# Reading side-chain edits at a minibinder interface

The target is the large ribosomal subunit protein bL12 C-terminal domain-containing protein from Dictyobacter, and the design is a 65-residue minibinder with three helices.

Target sequence: MHIFGGFKNRSQQWEPEKPSFTSLQEEIVWDLTYKGKIFAIKTYRVRTGVGLREAKQAVESIERELKAAANPYMDTDKLQSMVQAGQKLQAIKYYREMTGVGLKEAKEAVDWLGASLCNR

Starting binder: NLHAILFKIFKSLPGIKDPKELYKEGRRRFEEYLKKNGIKYSLEVAYSFRFDFSLYSKVLKALNQ

This is the structural model for those sequences.
Amino acid sequence: MHIFGGFKNRSQQWEPEKPSFTSLQEEIVWDLTYKGKIFAIKTYRVRTGVGLREAKQAVESIERELKAAANPYMDTDKLQSMVQAGQKLQAIKYYREMTGVGLKEAKEAVDWLGASLCNR
Amino acid sequence: NLHAILFKIFKSLPGIKDPKELYKEGRRRFEEYLKKNGIKYSLEVAYSFRFDFSLYSKVLKALNQ
């Protein structure tokens, strides 16, 4: 009988074990990613002792910054597509925009990606 | 630059084919680097790790066909 992960008992739901965090900001980002906003707000209140309104405002500020950041999965899909299409100069430019590395480092990374992603 | 460090970390990993193990070992080495260099965790640090992990995961998928 299969319920969710095919495990042998009722605890067959697989969830990543929550890491230990020193940084409150890192913990809130983790909670927002895997647990949701309500849980993140609870964590913020526990760690800081502030009231609900203040915790909600702080978590929502972090959430807005996280959503404004480029989606790394979508960003790397775009980079992969450029490399596989042979658009090396465009890929180097994009890599620099996303990572802030110098031209030499970007060219090295794009060359490595091309060698790895393209069987030629 | 954190992306330069992450590129070196993932490129040098010992033939890990499982994305879960890649994440664990990559994160472990990166956290060690952050601690050793006194770098505070931030949204930029989190994005940097997620970007490079995602990229290296795609490379592993291509190499395993």

The site on the target is mostly helical. It offers nonpolar surface around V29 and W30, around L66, M74 and M98, and around W112, L113 and L117, with polar groups such as E26, Y34, T76 and D77 among them. All structures and binding outcomes here are model predictions, so experiments might show something different.

Each variant is compared with the parent, meaning the best design so far. Edits always refer to the binder.

## The N-terminus and the face of helix 3

N1S yields a binder that is predicted to grip the target less firmly than the parent. The edit shortens a polar side chain in the binder's opening loop. Neither design can be placed reliably on the target, so contacts cannot explain the loss, and N1 stays.

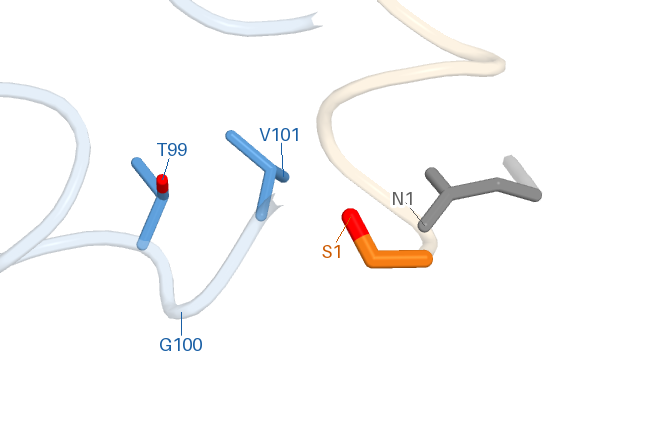
N1S is shown near target T99, G100 and V101, with the old side chain in gray, the new one in orange and target residues in blue. In every panel, a dashed line is a polar contact in that particular model; the text counts only contacts that most of the models share.

Against the target, the A46Q/S54D form is predicted to perform better than the parent. The binder now settles into a defined position. On helix 3, its Q46 reaches target E26 and V29, while its D54 rests against target T76 and hydrogen bonds to both that residue and Y34. A carboxylate suits these hydroxyl-bearing partners, and glutamine spans a gap that alanine cannot, so either edit could be responsible. Both are carried forward.

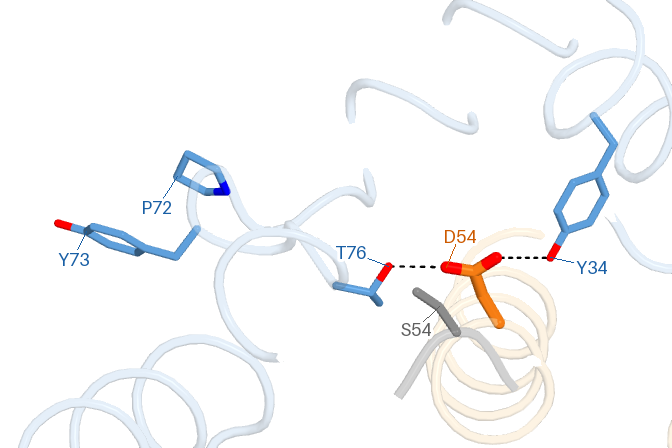
S54D is shown with target Y34, P72, Y73 and T76.

For Y47I/L55Q, computed target binding is greatly diminished. In the parent, Y47 lies against target L66, A70 and M74, and L55 against target T76, L79 and L113. The variant has no dependable binding arrangement. Shrinking the aromatic side chain and making the leucine polar could each spoil a largely hydrophobic fit, and neither edit is kept.

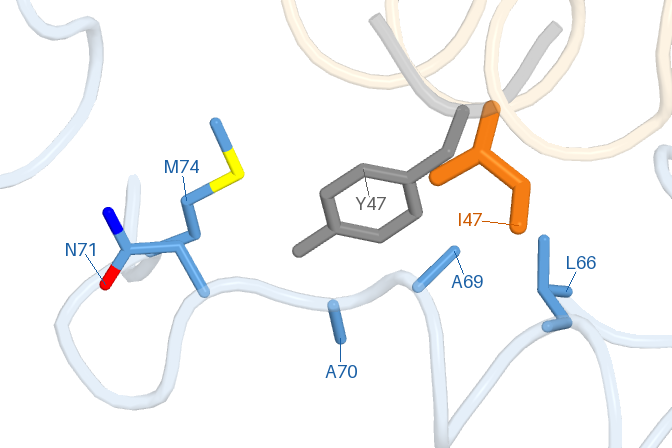
Y47I is laid onto the parent's pose beside target L66, A69, A70 and M74.

With Y41R/V59A, affinity for the target is expected to decrease. The parent's loop residue Y41 leans on target E26, and its V59, on helix 3, meets target W112, S116 and L117. Arginine might seem a natural partner for glutamate, but the variant's placement is too uncertain to show any such pairing. Loss of the ring, of valine's bulk, or of both may be the cost.

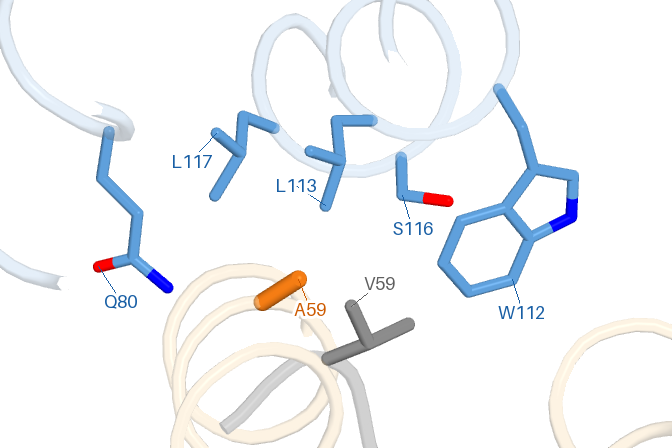
V59A is shown with target W112, L113, S116 and L117.

Carrying A62G, the binder is modelled to bind much like the parent. Near the end of helix 3, its A62 touches target L117, whereas glycine keeps no consistent contact. That methyl group apparently contributes little, and the parent is retained.

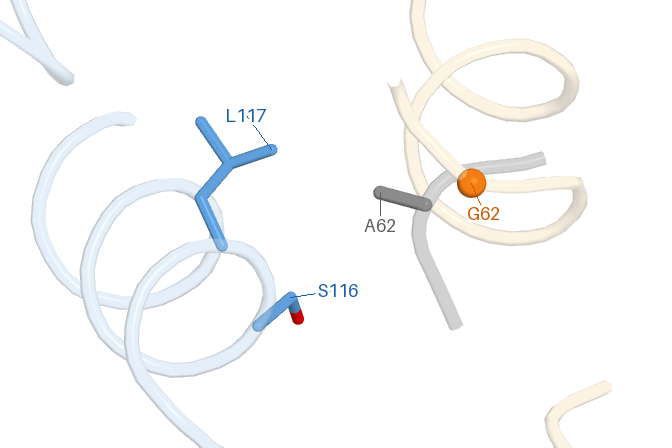
A62G is shown beside target S116 and L117.

The K11Q/D54K variant is predicted to bind the target far worse. The parent's K11, on helix 1, lies along target W112, and its D54 hydrogen bonds to target Y34 and T76. Lysine at position 54 is longer, opposite in charge and unable to accept hydrogen bonds. This could explain why the variant finds no clear position, although K11Q may share the blame.

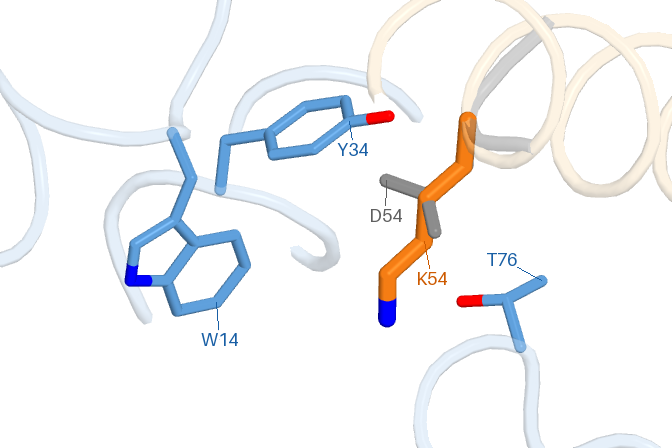
D54K is superimposed on the parent's pose near target W14, Y34 and T76.

## The ends of helix 3 and the aromatic contacts

L43P yields a binder with a far weaker predicted grip than the parent's. Early in helix 3, binder L43 sits against target Q25 and E65, and with proline there the complex is no longer well defined. Proline lacks leucine's reach and constrains the backbone, so the damage may come from lost packing, altered helix geometry or both.

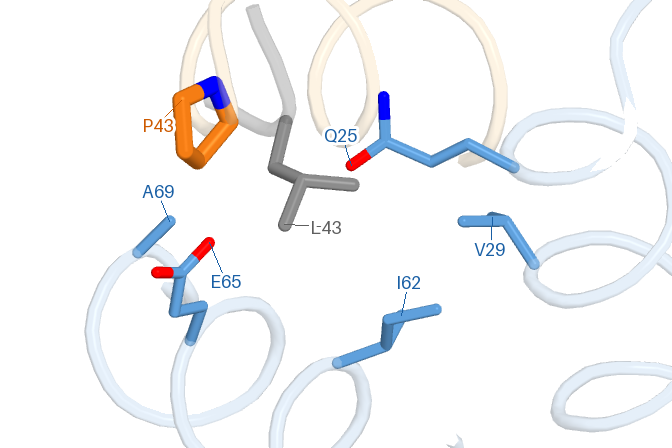
L43P is laid onto the parent's pose near target Q25, V29, I62 and E65.

Against the target, the Q46M/F51R form is computed to perform far worse than the parent. Before the edits, binder Q46 contacts target E26 and V29, and binder F51 nestles among target M74, T76 and M98. Afterwards no trustworthy arrangement emerges. Burying a charge between methionines is a plausible penalty, but it cannot be separated from the loss of glutamine's amide.

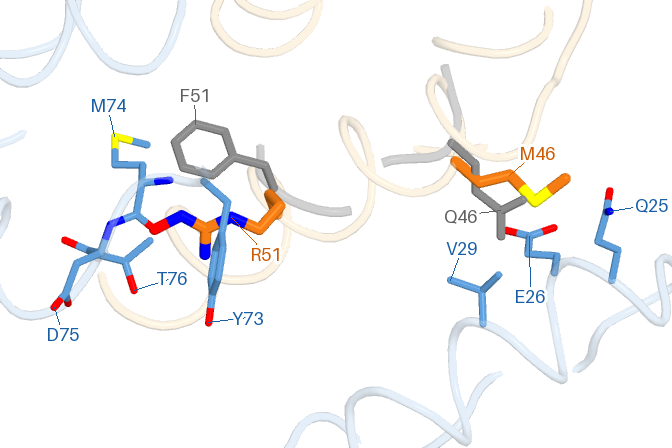
Q46M and F51R are shown with target E26, V29, M74 and T76.

For L63Q, predicted target binding is enhanced. At the far end of helix 3, binder L63 rests on target S116, which the new glutamine only grazes. The contacts alone do not explain the gain, though a polar residue may be more comfortable at this edge of the interface. L63Q joins A46Q/S54D in the parent.

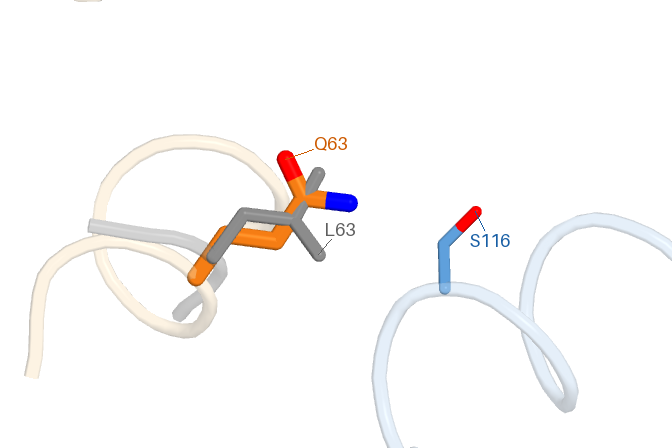
L63Q is shown beside target S116.

With K11R/F53A, affinity is expected to fall sharply. The parent's K11 contacts target W112, and its F53 presses against target P16 and W30. The variant cannot be positioned with any certainty. Arginine preserves the charge while alanine removes a whole ring, which makes F53A the likelier cause on chemical grounds, though it is not tested alone.

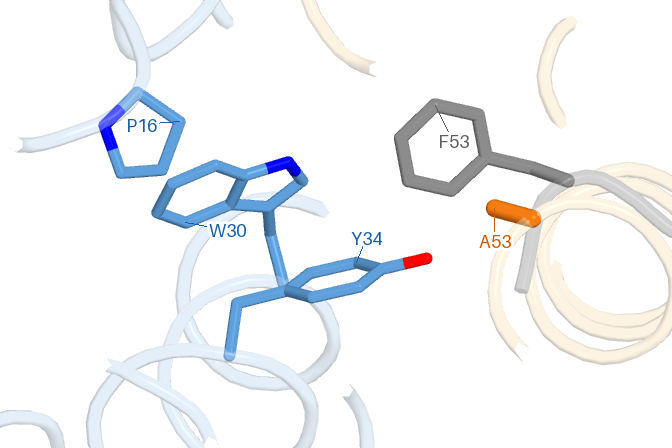
F53A is shown with target P16, W30 and Y34.

Carrying F7D/F53K, the binder is predicted to bind far worse than the parent. Its F7, on helix 1, had covered target E108, A109 and W112, and its F53 had covered target P16 and W30. Both rings give way to charged groups, and the defined binding arrangement disappears. Aspartate may be repelled by target E108, and neither replacement is likely to cover a tryptophan as phenylalanine does.

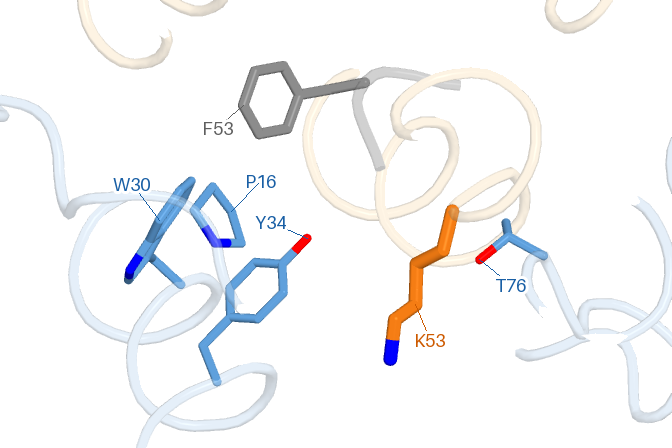
F53K is superimposed on the parent's pose near target P16, W30 and Y34.

## The center of the interface and its margins

The S57T/K58R variant is modelled to bind the target worse. Binder position 57 touches target W14 with either side chain. The parent's K58 also lies against W14, hydrogen bonds to target T76 and forms a salt bridge with target D77. Arginine keeps those polar links and adds a hydrogen bond to target Q80, but leaves W14. Elsewhere, binder V59 and A62 gain contact with target S116 and L117, respectively. The lost tryptophan contact may matter, but the contacts give no clear explanation, and the pair is dropped.

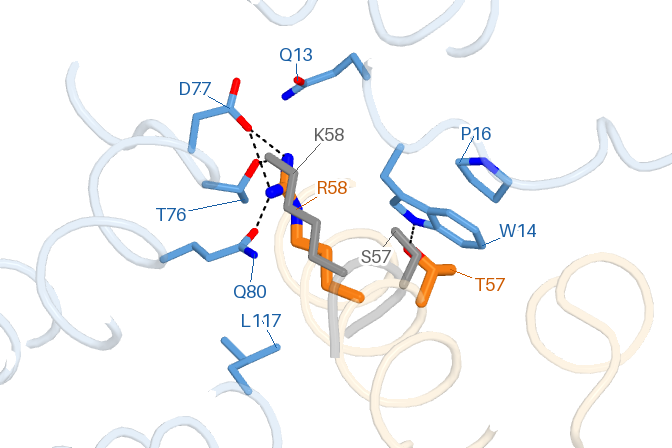
S57T and K58R are shown with target W14, T76, D77 and Q80.

R50L/F51L yields a binder that is predicted to grip the target far more firmly than the parent. Binder R50 had contacted target V29 and T33, with a hydrogen bond to the threonine. Leucine gives up that bond and lies against target V29 and W30. Next door, binder L51 keeps target M74 and M98 but no longer touches T76. Binder Q46 also gains a hydrogen bond to the backbone of target E26, while binder E44 leaves target A69.

The valine and tryptophan surface plausibly prefers a nonpolar partner to a charged one, and leucine may fit between the methionines more easily than a rigid ring. The credit belongs to the pair, and both edits enter the parent.

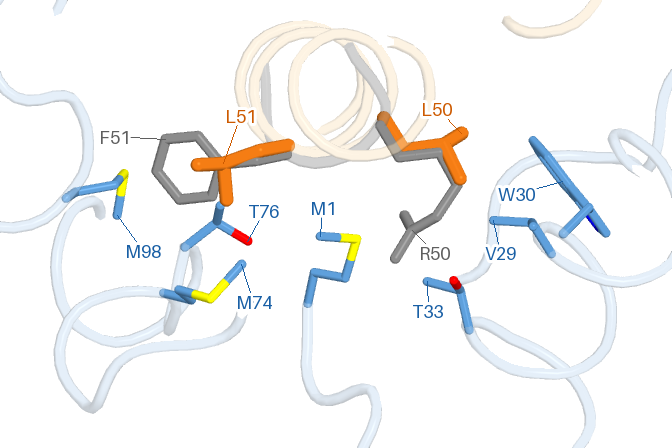
R50L and F51L are shown with target V29, W30, T33, M74 and M98.

Against the target, the N1H/A4N form is expected to perform worse than the parent. Binder N1 hydrogen bonds to the backbone of target T99 and G100, whereas histidine merely rests on G100. Binder N4 makes fuller contact with target V101 and E105 than alanine does, and binder K11 gains a salt bridge with target E108. These additions may be too little to repay the lost backbone bonds, and the parent stands.

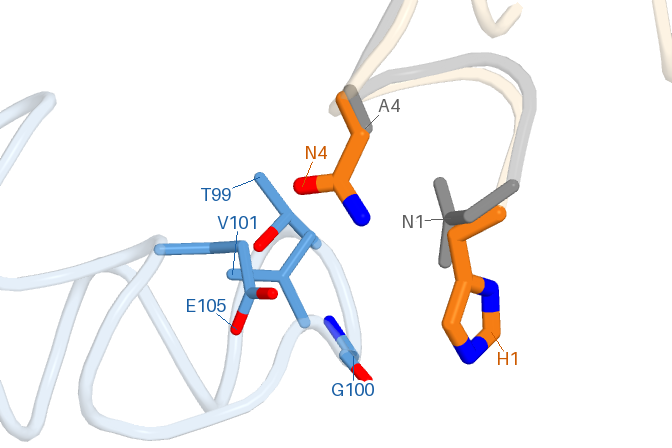
N1H and A4N are shown with target T99, G100, V101 and E105.

For L55A/A62G, computed target binding is greatly diminished. Binder L55 spans target T76, L79 and L113, but alanine reaches only T76, and glycine at position 62 loses faint contacts with target Q80 and L117. The effects spread along the helix: binder Y47, L51 and V59 lose target M74, M98 and L117, respectively, although binder E44 regains target A69. Because A62G alone is about neutral in an earlier parent, the missing leucine is probably the main cause.

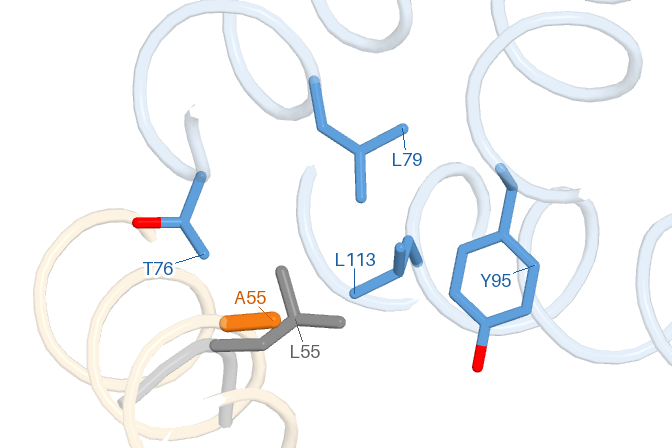
L55A is shown with target T76, L79, Y95 and L113.

With L50M, affinity is expected to stay about the same. Binder L50 touches target V29 and W30, while methionine keeps W30 and trades V29 for target F4, T33 and Y34. Binder L51 and D54 also pick up target F4, and binder Y23 gains a hydrogen bond to target E26. In exchange, binder Q46 loses its bond to the backbone of E26, and binder Y47 leaves target M74. Gains and losses seem to cancel, so leucine stays.

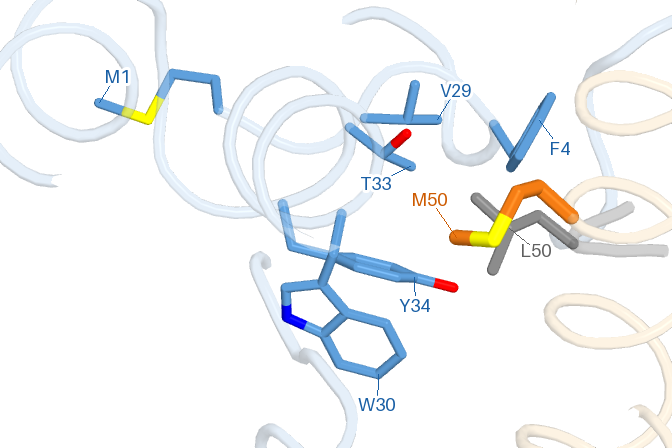
L50M is shown with target F4, V29, W30, T33 and Y34.

## The whole interface

The best design carries A46Q/R50L/F51L/S54D/L63Q. It is predicted to bind far better than the starting binder, and its modelled interface is well defined.

Final binder: NLHAILFKIFKSLPGIKDPKELYKEGRRRFEEYLKKNGIKYSLEVQYSFLLDFDLYSKVLKAQNQ

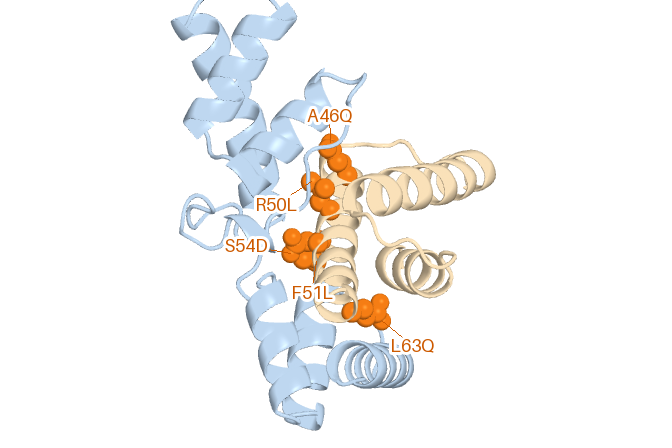
The whole final complex is shown with the target in pale blue, the binder in pale orange and the side chains that differ from the start as orange spheres.

The predictions favor a binder whose helix 3 presents a broad, mostly nonpolar face. That means leucine or methionine at position 50 against target W30, leucine at 51 between target M74 and M98, and a full-sized leucine at 55 reaching target L79 and L113. They also favor keeping binder L43 and V59 and the rings of F7, Y41, Y47 and F53, although all of these except L43 are judged only from paired edits.

Among polar residues, the favored binder has glutamine at 46 for the backbone of target E26, aspartate at 54 for target Y34 and T76, and lysine at 58 for target W14, T76 and D77. At the margins, it has asparagine at position 1 for the backbone of target T99 and G100, and glutamine in place of leucine at 63. Position 62 tolerates alanine or glycine.

The predictions disfavor proline at binder position 43, along with variants that put positive charge at 51, 53 or 54, place an acid at 7, or strip nonpolar bulk from 47, 53, 55 or 59. Added contacts do not reliably improve a design, and what appears to count more is how well each side chain matches the surface it faces.